Minibinder variants against the molybdopterin synthase sulfur carrier subunit

The binder covered a largely hydrophobic patch of strands and neighboring loops on its target, the molybdopterin synthase sulfur carrier subunit from Actinomycetota. One loop offered backbone hydrogen bonds and an acidic side chain, and another carried prolines and a phenylalanine. All structures and binding outcomes described here were computed rather than measured.

Target sequence: MTVTVRFFAGARQAAGTASEETELPDGARVTDLVRTLAAAHGPALARVLASSSFLVDEVGGSPERVIPSGAVVDVLPPFSGG

Starting binder, 67 residues: VPEEMEDLITAISGVIHFLANNGYGDVFFRIGDLKHRRDFDNVIVTVPARREDDESVYILVRLTIPV

Here is the predicted structure of the unmutated complex.
Amino acid sequence: MTVTVRFFAGARQAAGTASEETELPDGARVTDLVRTLAAAHGPALARVLASSSFLVDEVGGSPERVIPSGAVVDVLPPFSGG
Amino acid sequence: VPEEMEDLITAISGVIHFLANNGYGDVFFRIGDLKHRRDFDNVIVTVPARREDDESVYILVRLTIPV
Repeated sequence: MTVTVRFFAGARQAAGTASEETELPDGARVTDLVRTLAAAHGPALARVLASSSFLVDEVGGSPERVIPSGAVVDVLPPFSGG
Repeated sequence: VPEEMEDLITAISGVIHFLANNGYGDVFFRIGDLKHRRDFDNVIVTVPARREDDESVYILVRLTIPV
């Protein structure tokens, strides 16, 4: 199945794009998406993802949530704090 | 403005972590129901969180998140 991933703030910088489409197995969870993105992009994004929060179709909740086909997932990295 | 987006992300992430850390793994929230504001060095956030299978029951999450 295909999902759209939107990267915000430091996640956008690490990913090198504001959004992309990602292929996942049917029934994939947010944790599976994180693993797929880390493999496709490399360690800079992997580090950001490890401390990021995720929305699925503008809903927040458990990272074990199943991602619907055609969903939009938002990657919300931690702020730097200031 | 990037600073307003940072406050929104702080609010969303704070709620997600609060729910996970306090055993509310069965509740979810929509960002459209979330209210946030800045109070000096804090982000104040309020959002109802509900079960997907029973929206008649909710908890009201209110957090003060230092920044």

The binder's first helix set M5 against target F8, E6 against F79, I9 against L76, I12 against L55 and L76, and I16 against G60, while its S13 hydrogen-bonded to target S53. Binder F28 and F29 in the first strand, and I31 in the following loop, ran alongside target E58 to G61. Each variant was made from the best design at that point, called the parent sequence.

1. With F28S and R30E, affinity was estimated to be close to that of the parent sequence. The ring of binder F28 had rested against target V59, G61 and R65, whereas serine only grazed V59 to G61. Binder position 30 stayed at the fringe of target E58 and V59 despite its reversed charge. Neither original side chain seemed essential, and the parent was retained.

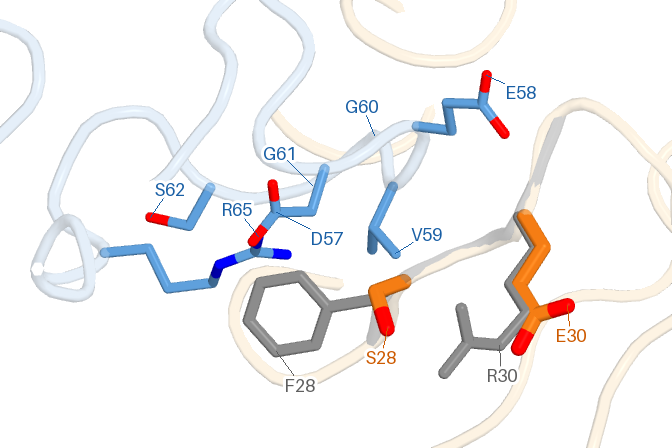
Binder swaps F28S and R30E beside target D57 to S62 and R65, with old side chains gray, new ones orange and target residues blue. Each close-up shows one of several predicted models, with close polar atoms joined by dashes; the discussion ignores those that don't recur across predictions.

2. Against the parent sequence, T10M with R30V likely lost on binding. Methionine in the binder's helix reached target F79, which threonine had only brushed, while valine at strand position 30 remained marginal to target E58 and V59. These contacts did not explain the loss, and both swaps were dropped.

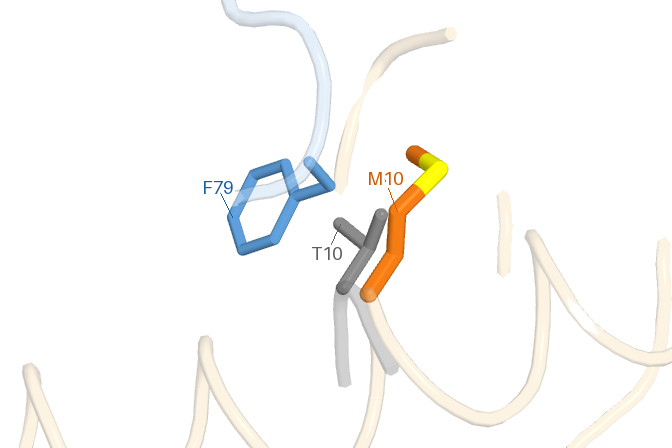
Binder swap T10M beside target F79.

3. Placed in the parent sequence, I9V seemed inconsequential for predicted binding. The shorter helix side chain still met target L76 and also touched F79. Either branched hydrophobic residue apparently suited this nonpolar spot, and isoleucine stayed.

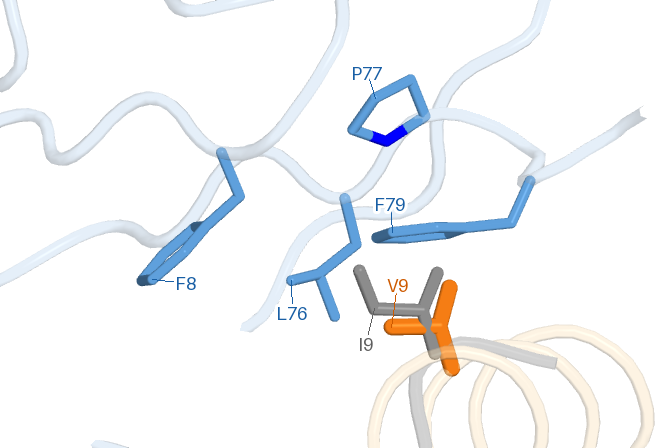
Binder swap I9V among target F8, L76, P77 and F79.

4. The I12V variant was expected to bind about as well as the parent sequence. Valine preserved the helix's contacts with target L55 and L76, which probably explained why losing one carbon mattered little. The swap was not carried forward.

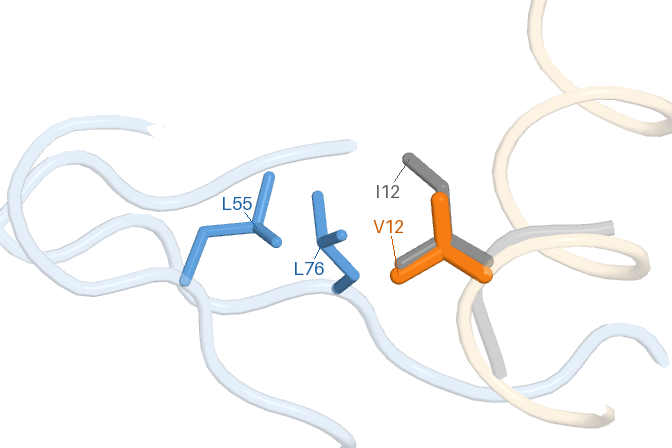
Binder swap I12V beside target L55 and L76.

5. With I12F and I31R, the complex was predicted to be far looser than with the parent sequence. Binder I12 had nestled against target L55 and L76, while I31 had touched L55 and E58 and shared a backbone hydrogen bond with E58. The variant could not be placed reliably on the target. Aromatic bulk at 12 or a new charge at 31 could have been responsible, and the pair was discarded.

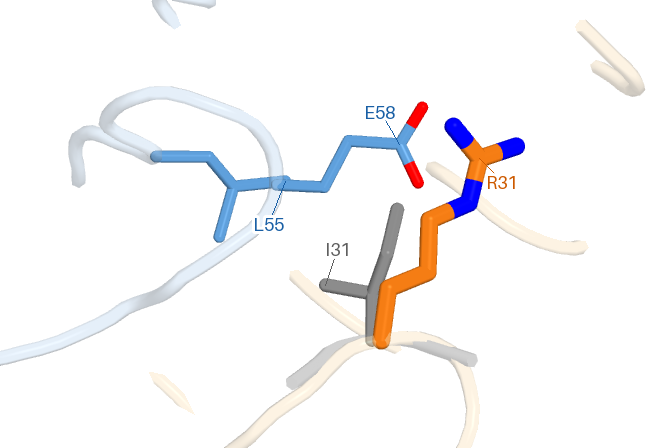
Binder swap I31R beside target L55 and E58.

6. For T10I with S13V, the computed binding outlook was neutral. On the binder's helix, I10 made fuller contact with target F79, and V13 exchanged serine's hydrogen bond to target S53 for contact with L76. The added nonpolar contact may have offset the lost bond. The parent sequence stood.

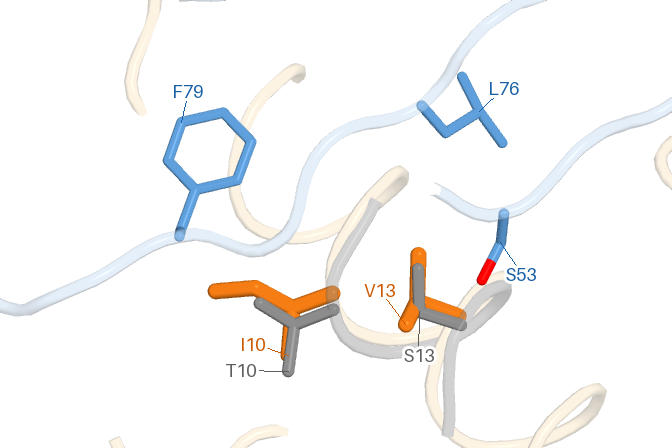
Binder swaps S13V and T10I with target S53, L76 and F79.

7. The affinity of the variant with I16E and I31H was estimated to be far lower than that of the parent sequence. Binder I16 had lain over target G60, and I31 against L55 and E58, but no dependable arrangement emerged after the swaps. Burying a glutamate against the target's backbone could be costly, although its effect was not separated from the histidine's. Neither was kept.

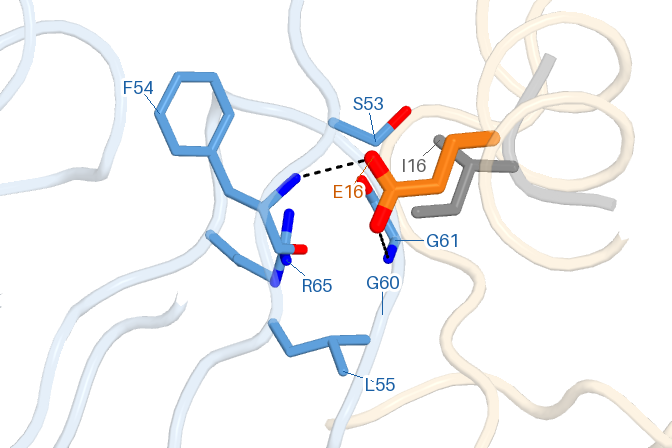
Binder swap I16E near target S53, L55, G60 and R65.

8. Against the parent sequence, V1S with I31L likely won on binding. The binder's first residue made no lasting target contact in either form. Leucine at loop position 31 kept both the backbone hydrogen bond and the packing with target E58, but lost the contact with L55. The contacts offered no clear reason for the gain, and neither swap could be credited alone. Both entered the parent sequence.

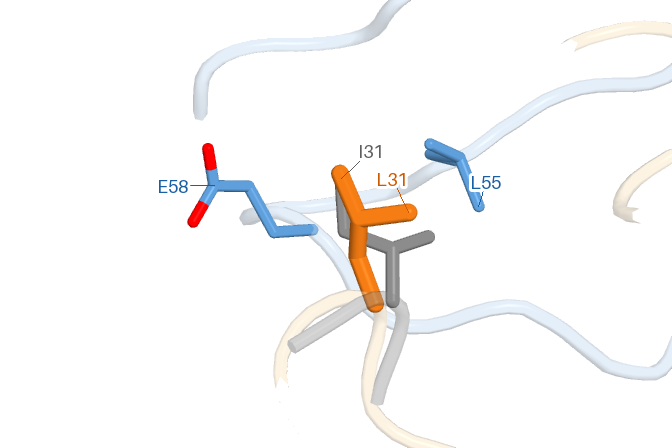
Binder swap I31L beside target L55 and E58.

9. Placed in the new parent sequence, F29L seemed highly unfavorable to predicted binding. Binder F29 had pressed against target G60 and joined it through a backbone hydrogen bond. With leucine, the binder's placement became uncertain. Since leucine has the same backbone groups, the aromatic ring was probably what mattered, perhaps by holding the strand in position.

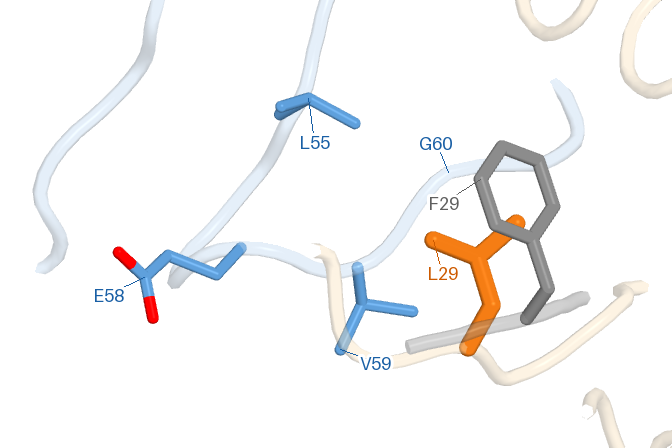
Binder swap F29L, overlaid on the parent's pose, with target L55 and E58 to G60.

10. The variant with E6Q and I12W was expected to bind much less avidly than the parent sequence. These helix positions had met target F79 and the L55 and L76 pair, respectively, and no trustworthy complex was obtained to show new contacts. As with I12F, a large ring may have overfilled a space suited to isoleucine or valine, though neither aromatic swap was tested alone. The parent was unchanged.

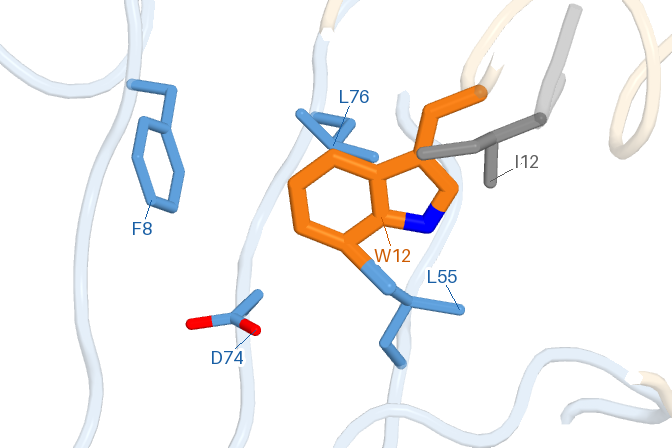
Binder swap I12W among target F8, L55, D74 and L76.

11. With I16L and L31K, the modelled complex was far looser than with the parent sequence. Binder I16 had covered target G60, and L31 had adjoined E58. Lysine might in principle pair with that glutamate, but the variant had no reliable placement to support the idea. Either the altered branching at 16 or the lysine could have caused the loss, and both were set aside.

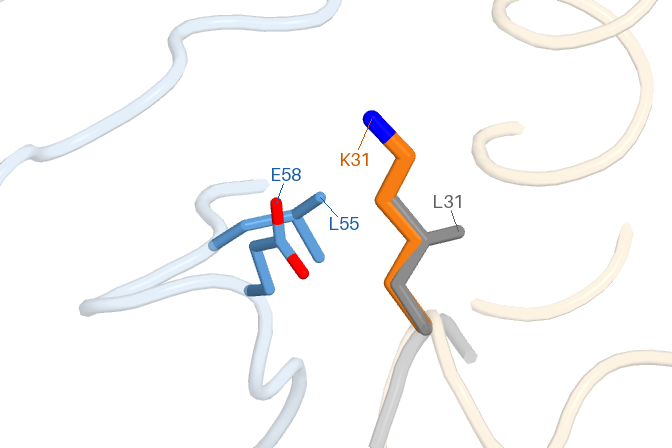
Binder swap L31K beside target L55 and E58.

12. For S13N with L31Q, the predicted binding outlook was strongly negative. The parent's hydrogen bonds, from binder S13 to target S53 and from the L31 backbone to target E58, could not be assessed in the poorly defined complex. Polar amides may have been ill suited to the edge of the hydrophobic patch. Neither swap was adopted.

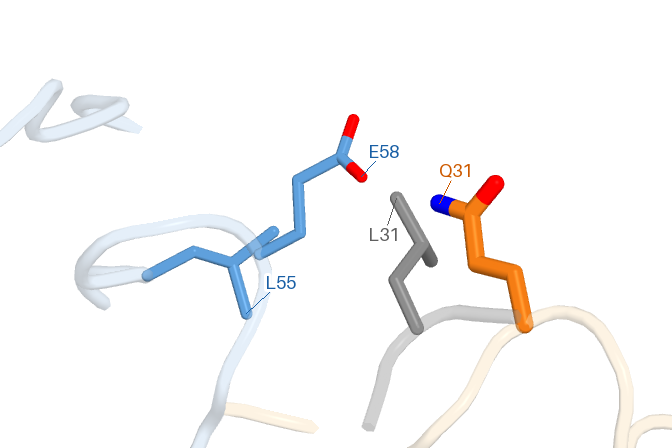
Binder swap L31Q, overlaid on the parent's pose, with target L55 and E58.

13. With S13L and F29Q, affinity was estimated to be far below that of the parent sequence. Binder S13 had bonded to target S53, and F29 to G60, but the variant found no convincing position. Because F29L alone had been so damaging, removal of the ring was a plausible cause, leaving leucine at 13 unresolved. The pair was dropped.

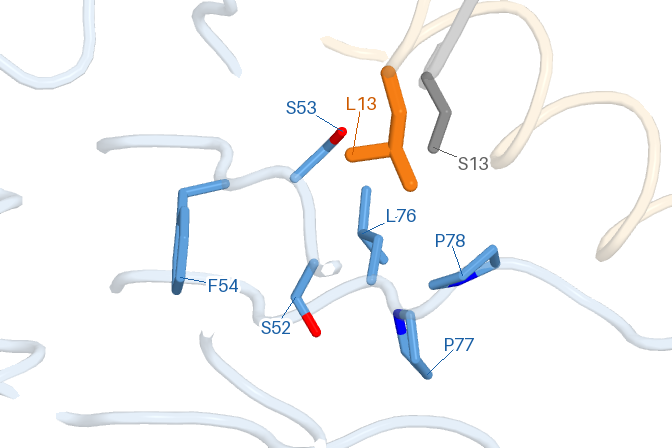
Binder swap S13L, overlaid on the parent's pose, near target S53, L76 and P78.

14. Against the parent sequence, E6R with L60K likely lost heavily on binding. Binder R6 still lay against target F79, and position 60, in the binder's fourth strand, had no persistent target contact before or after. Elsewhere the helix contacts shifted: binder T10 replaced I9 against target F79, I16 moved from target G60 to S53, and S13 lost its hydrogen bond to S53. Lysine may have disturbed the binder's own fold, or the charge reversal at 6 may have displaced the helix. Neither was retained.

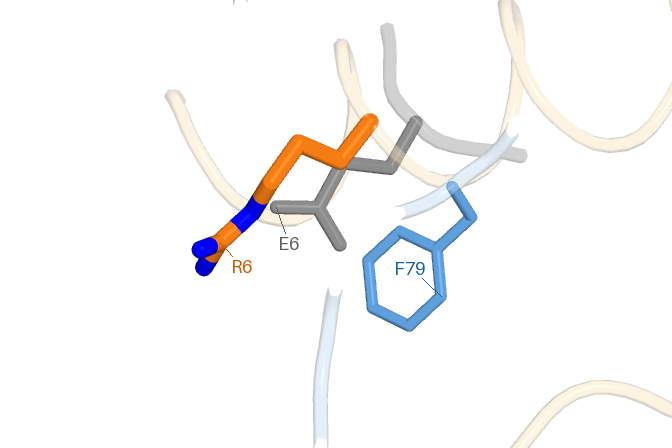
Binder swap E6R beside target F79.

15. Placed in the parent sequence, S13I with L31R seemed favorable to predicted binding. Binder I13 gave up the hydrogen bond to target S53 and settled against nonpolar L76 and P78. Binder R31 kept the backbone bond and packing with target E58, added a salt bridge to it, and reached L55. Binder I9 also gained contact with target F8. Arginine plausibly suited this site by laying its aliphatic stem along the leucine while its charged tip met the glutamate, though the swaps shared the credit. The result also pointed to I12F as the likelier problem in variant 5. Both swaps were carried forward.

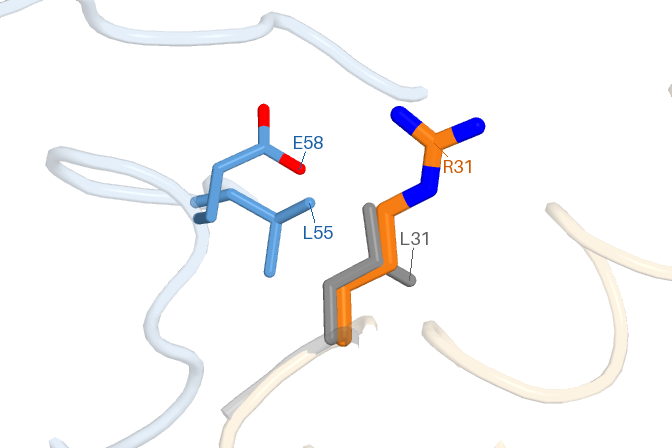
Binder swap L31R beside target L55 and E58.

16. The V27Y variant was expected to bind more avidly than the parent sequence. In the binder's first strand, valine had only skimmed target G61, and tyrosine made similarly faint contact with G60 and G61. So little contact did not account for the gain, although tyrosine might have steadied the strand. The swap joined the parent sequence.

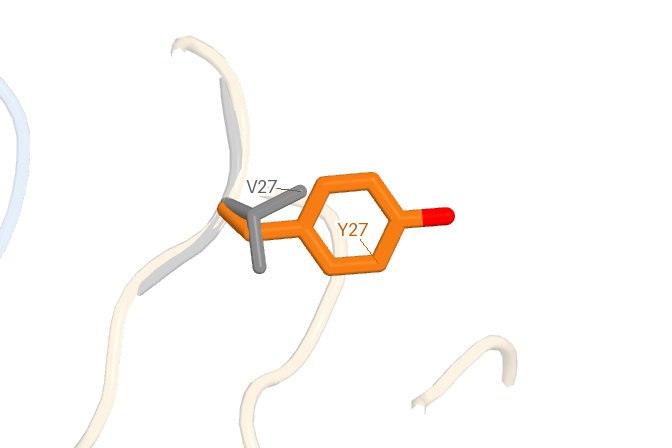
Binder swap V27Y, with no target residue near enough to be drawn.

17. With E6V and G25N, the complex was predicted to be much looser than with the parent sequence. Binder E6 had leaned on target F79, and loop residue G25 had lightly touched target S62. The variant's own contacts could not be established. Valine is a poorer helix former than glutamate, and the loop may have needed glycine's flexibility, so either swap could have contributed. Both were discarded.

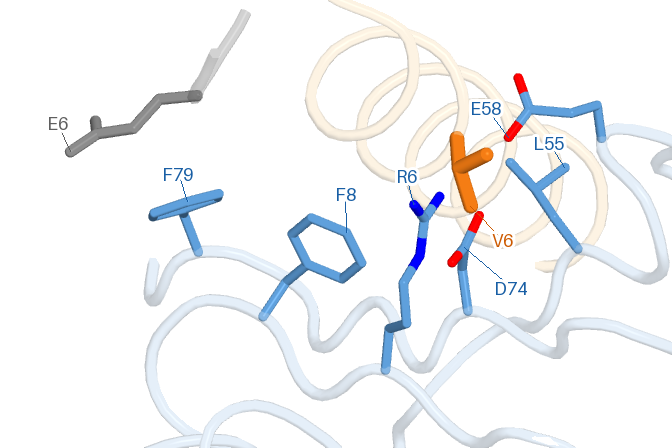
Binder swap E6V, overlaid on the parent's pose, with target residues including R6, F8 and F79.

The best design overall was variant 16, which carried V1S, S13I, V27Y and I31R relative to the start. It was predicted to bind far better than the starting binder, with a confidently modelled interface.

Final sequence: SPEEMEDLITAIIGVIHFLANNGYGDYFFRRGDLKHRRDFDNVIVTVPARREDDESVYILVRLTIPV

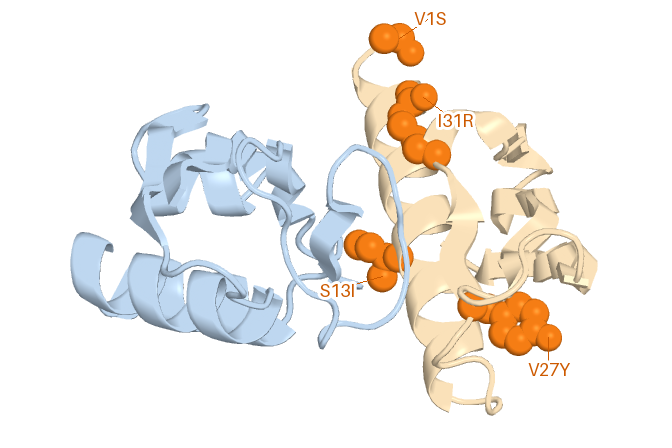
The whole final complex, with the target pale blue, the binder pale orange and side chains that differ from the start as orange spheres.

On the binder's helix, the predictions favored an aliphatic face over target F8, L55, L76 and P78. Isoleucine or valine served at positions 9 and 12, and the best design had isoleucine at 13 and also at 16, which covered target S53 and G60. Along the target's E58 to G61 loop, they favored backbone hydrogen bonds from binder positions 29 and 31, with phenylalanine at 29 and tyrosine nearby at 27. Arginine at 31, accompanied by I13, engaged both target L55 and E58. Binder positions 28 and 30 appeared more permissive.

The clearest thing to avoid was replacing binder F29. The predictions also disfavored aromatic residues at 12, glutamate or leucine at 16, histidine, lysine or glutamine at 31, and the tested replacements of E6, G25 and L60, as well as T10M with R30V. Those warnings all came from paired swaps, so the cost of each individual change remained uncertain.